The site on this Fe(3+)-transporting ATPase posed a problem of mixed chemistry: a binder had to cover exposed aromatic and aliphatic side chains while accommodating the polar groups, charges and loop backbone around them.

The target sequence: MQNTLLHVSKIYKSYNKSITPSLDGVDFHIDKGEIVGIFGPNGAGKTTLISILCSILDPTLGSVTYFLDGEKTPRQVRDKLGFVPQDFSFFPELTANQNLEYFGSLYNLKKDELSTKIDELLQKVGLFHVKNKKVSTFSGGMKRRLNLIISLLHNPLILFLDEPTVGVDVQSKIAIMNLLQELNKQGTTIIYTSHHLKEAEEFCNQIILIDHGKIIACNTLTHLLSKFEVKNLEDLILLLTGSILRD

The starting design, a 65-residue minibinder: EEERRRKGESREELKEELKDNHWDYLRRIFALANYDSPEDREEIEEEIKDLREEGEELFFRLREQ

Here is the predicted structure of the unmutated complex.
């Protein structure tokens, strides 16, 4: 209880035109400082769940409680959350610096504090040399690194990432994963999705497996592999969700 | 005239409008990636374009203050 970051209580989510709920009685908790991976087939409820945790969607039933200086709703803690969507949130016709200034202006940072933070983050992800280049000229890996540091301008306590290394070169992947590890060592809680299961095995210490809007498993990877007598995360997912490719 | 009234808005009002625009923008970005949602993807993409244009306008107006 004292180490709990958030608790999800019996969450249901139904969209108006759907016969079946997208989330069907989801219940779990996440502790402070964890690296949590959320896995499951497309359509299993992953993005809906993350959207509810971030206060982007409201649940149909149930609640999410954050334990940050007392009990808080997701809306009450928005300023402490960082969001890294899979689709890029930046403006391609602006420079990297202009994008960072845009997103930074939302957080009441003083001008010199923001400028220092921008330069620091650009250096951490190897983008300082293109600070004043239009983002439309960036490679996919450069765009991914920019997308990440946009979410860090306000020093979030919790970071939600949707496929943060998709479609990137190996050097960009290493830069992204190293920064995430550094943030976690400093106390940031990380909640992420990825289809790169070997990467996830090395990165995550907690696994949430969701299918048909329900939590199928929620524990450390080591515990789940031992319990189900399988060798890796891929085999675990196949075992518990079976014929799950529902594209 | 409408531009004159908008230029008369306080810095705090412009910041609040920008935050609201940005929140709506994030909502549509996440909805675009949400395979659980029945919403039309072309409609979401058009909303994102409109919100982006509004956000850029608000941002540059704020910098003029």

All structures and outcomes here were computed, with each change judged from a predicted interface rather than a measurement. Each trial mutated the parent, the best design up to that point. Mutated residues are always the binder's, and their contact partners are the target's.

## Trial 1: W23Q/N34G

Both positions lay in the binder's first helix. Trp23 rested against the target's Ser55, Ile56, Arg78 and Phe83, while Asn34 hydrogen-bonded to Tyr15 and Thr48 and touched Thr47. Predicted affinity was lower, and no reliable binding mode emerged. Losing either the broad indole surface or the hydrogen-bonding amide could have been responsible.

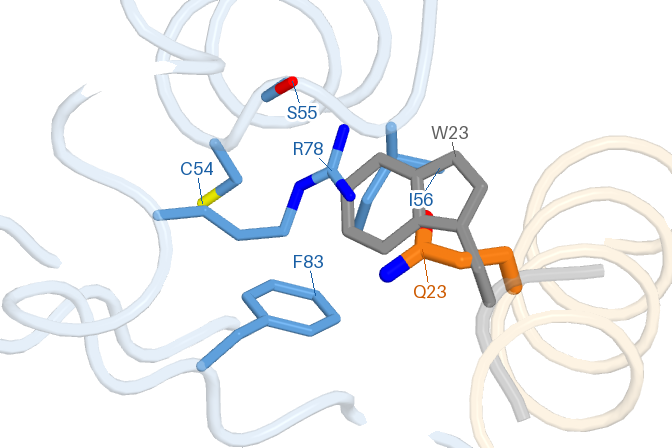
W23Q near the target's Ile56, Arg78 and Phe83, with the old side chain gray, the new one orange and target residues blue. These views use one predicted model apiece and draw its polar contacts as dashes; the text counts only contacts that most of the models share.

## Trial 2: W23R/P38K

Trp23 was replaced again, along with Pro38, which met the target's Tyr15 from the second helix. This variant was predicted to bind more weakly and could not be placed with confidence. Arginine may have been a poor substitute for an aromatic ring, especially beside the positive Arg78 of the target.

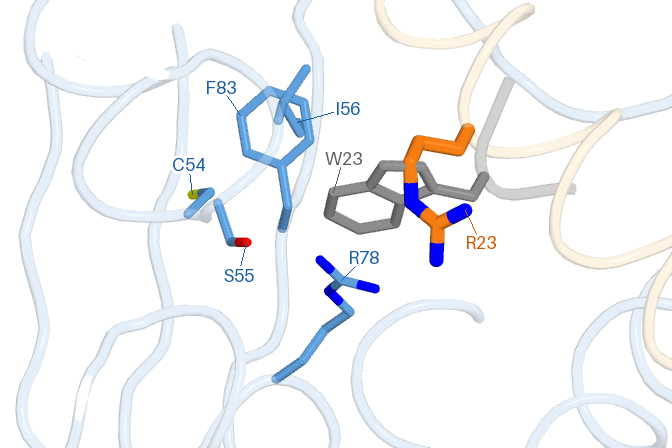
W23R beside the target's Ile56, Arg78 and Phe83.

## Trial 3: L26A/A33K

In the first helix, Leu26 grazed the target's Phe83, and Ala33 just reached Thr47. The pair lowered predicted affinity and left the binder's position uncertain. Shortening the leucine may have removed useful hydrophobic bulk, though the two effects could not be separated.

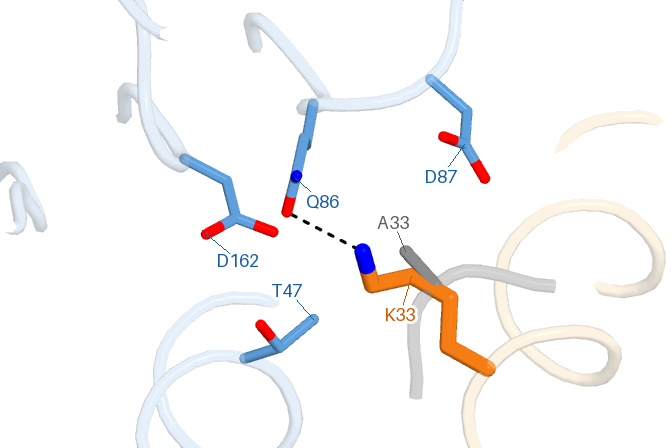
A33K among the target's Thr47, Gln86, Asp87 and Asp162.

## Trial 4: L18Y/N34V

Leu18, in the first helix, lay against the target's Tyr102 and Leu106, and Asn34 bonded to Tyr15 and Thr48. Weaker binding was predicted, without a dependable model of the complex. Valine cannot make the amide's hydrogen bonds, and tyrosine may have been too large at position 18.

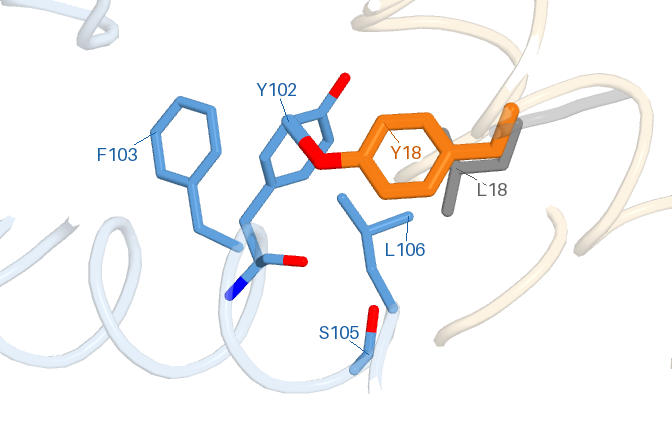
L18Y next to the target's Tyr102, Phe103 and Leu106.

## Trial 5: I29P/G55P

Ile29 in the first helix brushed the target's Pro85, and Gly55 in the second brushed Tyr102. Predicted affinity fell, and the binder found no convincing placement. Proline lacks the backbone NH that a helix needs, so the substitutions probably distorted the scaffold.

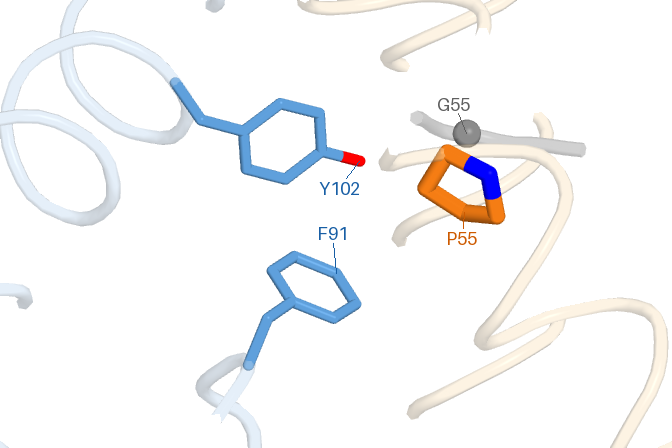
G55P near the target's Phe91 and Tyr102.

## Trial 6: D36E/F59M

Asp36, in the loop between the helices, hydrogen-bonded to the target's Thr48 and touched Ser22 and Gly43. Phe59, in the second helix, lay on Glu101 and Tyr102. The variant had lower predicted affinity and an unresolved orientation. The changes looked conservative, but one extended a carboxylate's reach and the other removed an aromatic face.

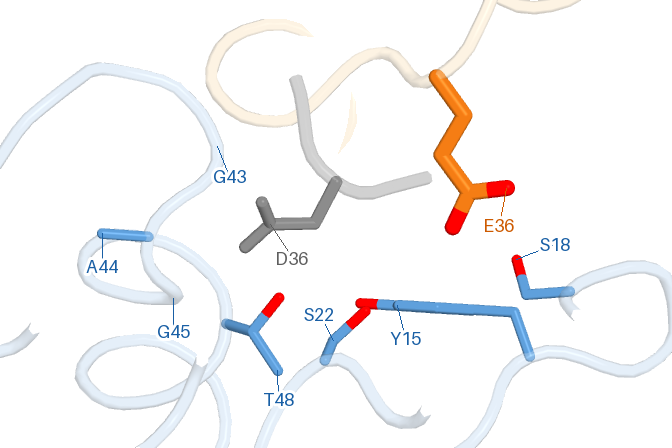
D36E, with the variant laid onto the parent's pose, near the target's Ser22, Gly43 and Thr48.

## Trial 7: R52M/F59M

F59M was now paired with a mutation of Arg52, which leaned on the target's Phe91 from the same helix. Binding was again predicted to be weaker, with no trustworthy pose. The shared mutation cast suspicion on losing the ring beside Tyr102, although methionine also lacked arginine's polar head.

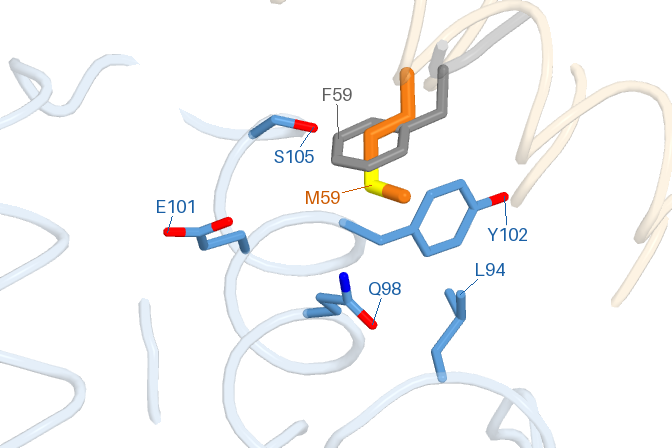
F59M beside the target's Leu94, Glu101 and Tyr102.

## Trial 8: E56Y/F59T

Glu56, in the second helix, touched the target's Phe91, while Phe59 covered Glu101 and Tyr102. Predicted affinity dropped, and the docking was uncertain. Threonine is small and a poor helix former, and this result again suggested that the binder's Phe59 mattered. The starting design remained the parent.

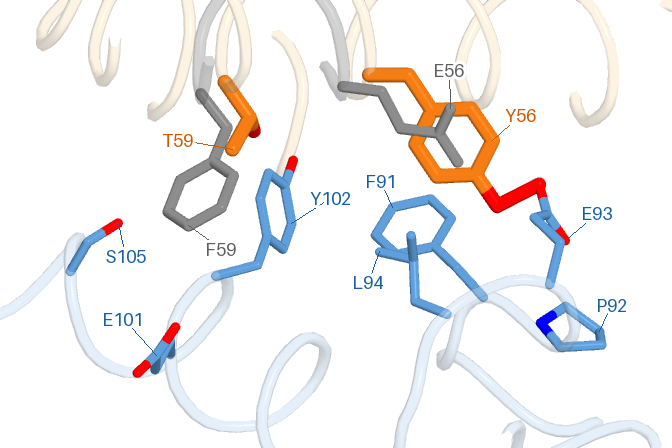
E56Y/F59T near the target's Phe91, Leu94, Glu101 and Tyr102.

## Trial 9: L18I/K19L

Leu18 contacted the target's Tyr102 and Leu106, and its neighbor Lys19 also lay against Leu106. This variant was predicted to bind more tightly and became the parent.

Both new residues kept the same partners. Elsewhere, the binder's Tyr25 gained a hydrogen bond to the Phe88 backbone, Phe59 reached Gln98 and Leu62 reached Ser105, while Trp23 left Ser55. An uncharged side chain plausibly suited the target's Leu106 better than lysine, though isoleucine could also have contributed.

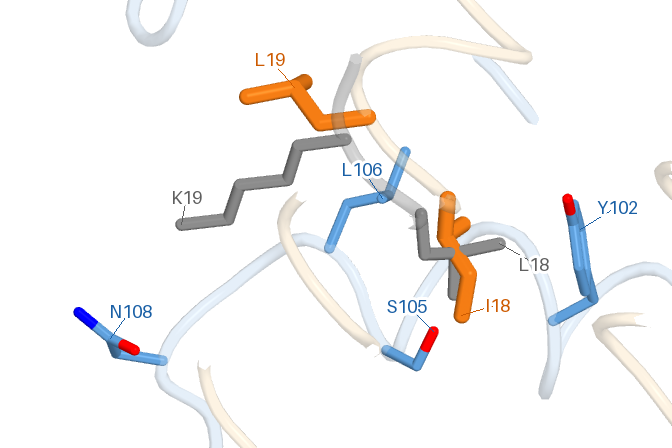
L18I/K19L against the target's Tyr102 and Leu106.

## Trial 10: F30W/N34S

Phe30, in the first helix, nestled among the target's Ile50, Ser51, Ile56 and Phe83, a turn away from Asn34 and its bonds to Tyr15 and Thr48. Predicted affinity was much lower, and no credible pose remained. Tryptophan may have overfilled the space, and serine may have been too short to replace the amide.

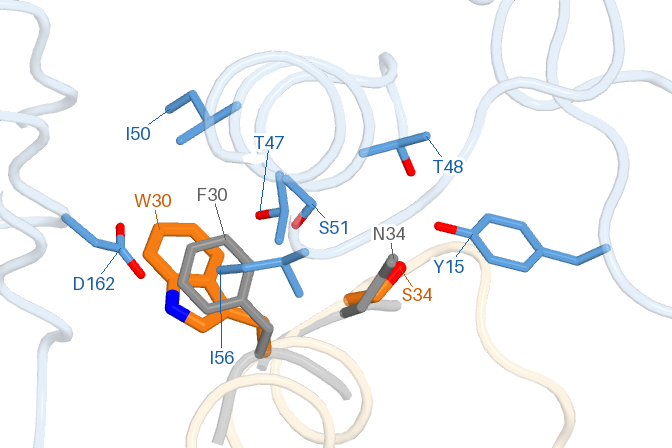
F30W/N34S among the target's Tyr15, Thr48, Ile50 and Ile56.

## Trial 11: N21S/F30W

The same replacement of Phe30 accompanied a change at Asn21, a first-helix residue that scarcely met the target's Tyr102. The variant was predicted to bind far more weakly, again without a well-defined complex. Since the binder's Asn34 was intact this time, crowding by tryptophan became the likelier explanation.

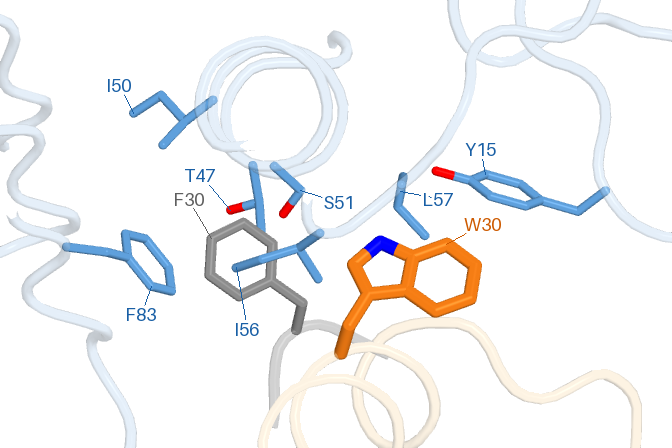
F30W near the target's Ile50, Ser51, Ile56 and Phe83.

## Trial 12: L19Y/F30M

Leu19 touched the target's Leu106, and Phe30 occupied the patch around Ile56 and Phe83. Predicted affinity was much higher, and both mutations were carried forward.

Tyr19 kept the Leu106 contact and added a hydrogen bond to the target's Arg78. Met30 held Ile56 and Phe83 but gave up Ile50 and Ser51. The binder's Arg52 also bonded to the Phe90 backbone, and Tyr35 reached Gly43. Tyrosine's hydroxyl and methionine's flexibility were both plausible benefits, and neither was tested alone.

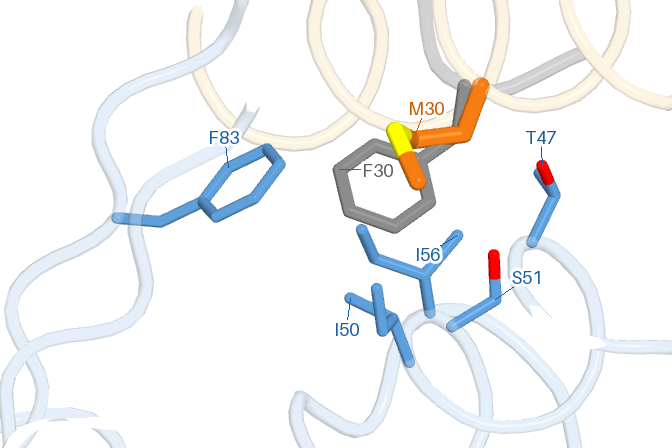
F30M beside the target's Ile50, Ile56 and Phe83.

## Trial 13: N21I/M30A

Asn21 lay at the fringe of the target's Tyr102, while Met30 contacted Ile56 and Phe83. Far weaker binding was predicted. Ile21 had no consistent partner, Ala30 touched only Leu57, and the binder's Tyr19 lost its bond to Arg78. Alanine probably underfilled a space that tryptophan had seemed to crowd.

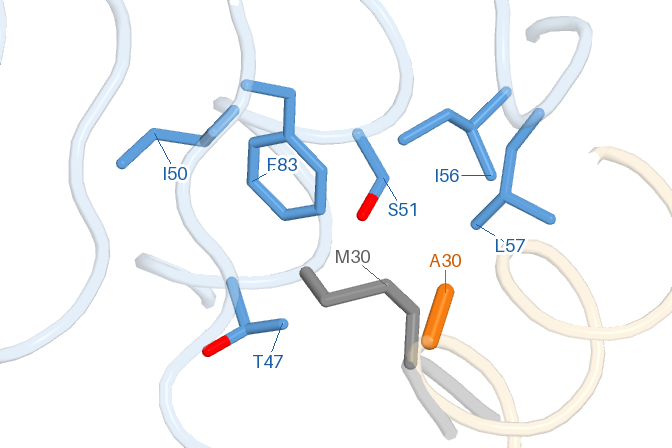
M30A near the target's Ile56, Leu57 and Phe83.

## Trial 14: Y25N/E56L

Tyr25, in the first helix, bonded to the target's Phe88 backbone and rested on Ser89, while Glu56 touched Phe91. Predicted affinity was essentially unchanged, so the parent stayed. Asn25 only skimmed Ser89, but Leu56 spread across Phe91, Glu93 and Leu94. Better hydrophobic coverage may have offset the lost hydrogen bond.

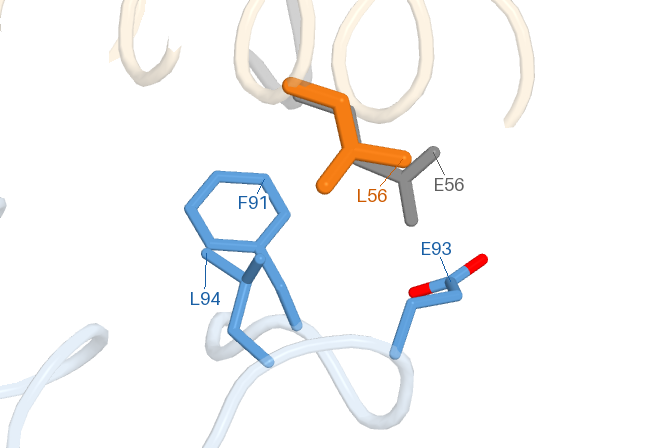
E56L against the target's Phe91, Glu93 and Leu94.

## Trial 15: I18W/R52W

Ile18 sat against the target's Tyr102 and Leu106. Arg52 lay on Phe91 and bonded to the Phe90 backbone. Predicted affinity fell sharply, and the binder could not be positioned reliably. Either indole may have been too bulky, and tryptophan was unlikely to reproduce arginine's backbone bond.

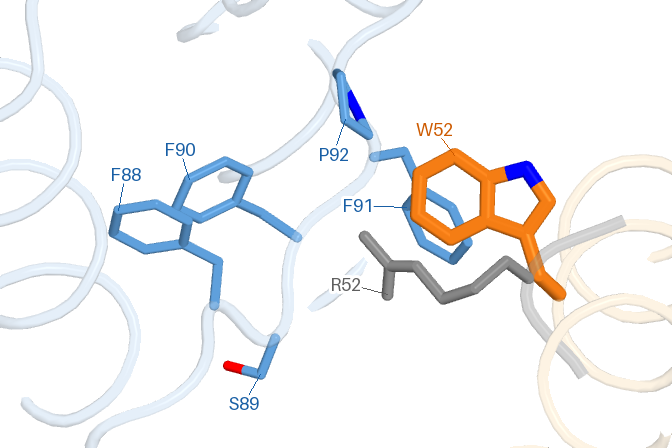
R52W beside the target's Ser89, Phe90 and Phe91.

## Trial 16: I18R/R52I

The same two residues, facing the target's Tyr102 and Leu106 at one position and Phe90 and Phe91 at the other, became arginine and isoleucine. This variant was predicted to bind more weakly.

Arg18 kept both contacts and added hydrogen bonds to Ser105 and the Tyr102 backbone. Ile52, however, lost the Phe90 bond and hardly reached Phe91. The binder's Tyr19 also lost its bond to Arg78, and Leu62 left Ser105. These losses apparently outweighed the new bonds.

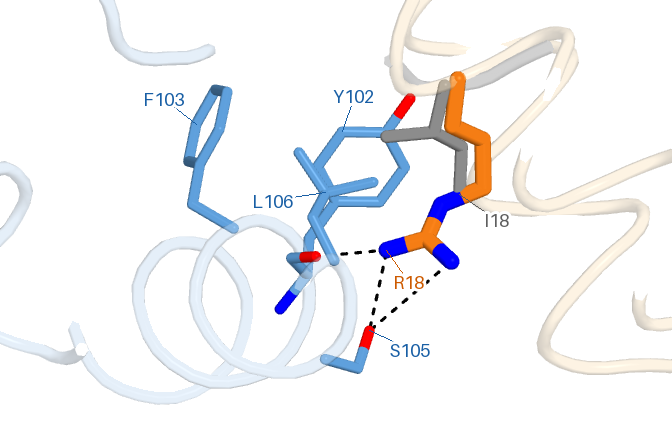
I18R among the target's Tyr102, Ser105 and Leu106.

## Trial 17: N34G/G55L

Asn34 bonded to the target's Tyr15 and Thr48, and Gly55 lay just within reach of Phe91 and Tyr102. Predicted affinity was far lower.

Leu55 met both rings, but Gly34 made no hydrogen bonds and the binder shifted. Its Tyr25 lost the Phe88 bond, and its Arg27 approached the target's like-charged Arg75. Removing a polar anchor, wedging in a leucine, or both could have caused the movement.

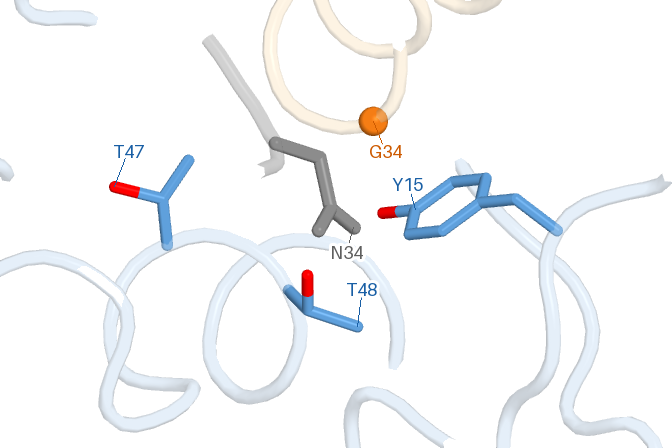
N34G near the target's Tyr15, Thr47 and Thr48.

## Trial 18: A33K/E56L

Ala33 made only slight contact with the target's Thr47, and Glu56 touched Phe91. The pair gave higher predicted affinity and was kept.

Lys33 lay along Thr47, hydrogen-bonded to Gln86 and formed a salt bridge with Asp162. Leu56 again covered Phe91, Glu93 and Leu94, probably a better match than a carboxylate for this greasy, partly acidic patch. Neither mutation was isolated. A33K had fared differently in trial 3, perhaps because of L26A or the earlier parent.

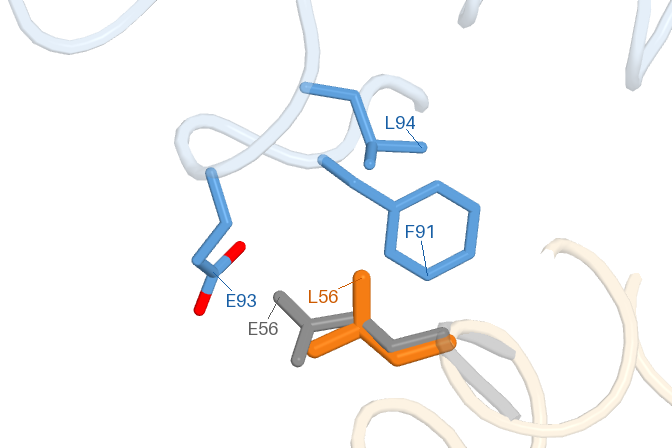
E56L beside the target's Phe91, Glu93 and Leu94.

## The final design and what the target favors

The design from trial 18 was the best overall, carrying L18I/K19Y/F30M/A33K/E56L. Its interface was confidently modelled, and its predicted affinity was much higher than the starting design's.

Its sequence: EEERRRKGESREELKEEIYDNHWDYLRRIMALKNYDSPEDREEIEEEIKDLREEGLELFFRLREQ

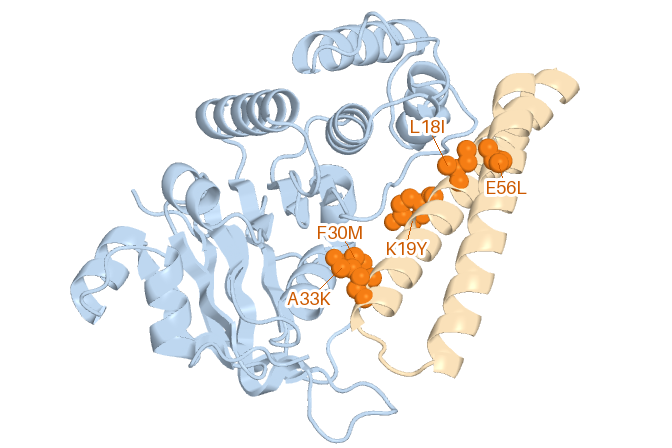
The final complex, with the target pale blue, the binder pale orange and side chains that differ from the start as orange spheres.

Because mutations came in pairs, preferences at single positions remained inferences. On the binder's first helix, the predictions favored Trp23, Leu26 and a medium-sized, flexible Met30 over the target's Ile56 and Phe83 patch, with a compact aliphatic Ile18 against Tyr102 and Leu106. On the second, they favored a nonpolar Leu56 against Phe91 and Leu94, and an aromatic Phe59 beside Tyr102.

The favored polar contacts ran from the binder's Tyr19 to Arg78, Lys33 to Gln86 and Asp162, Asn34 to Tyr15 and Thr48, and Arg52 to the Ser89 and Phe90 backbone. Every variant that replaced the binder's Trp23, Asn34, Arg52 or Phe59 was predicted to bind more weakly. The predictions also argued against large aromatics at position 18, tryptophan or alanine at 30, replacing Gly55, and putting proline within either helix.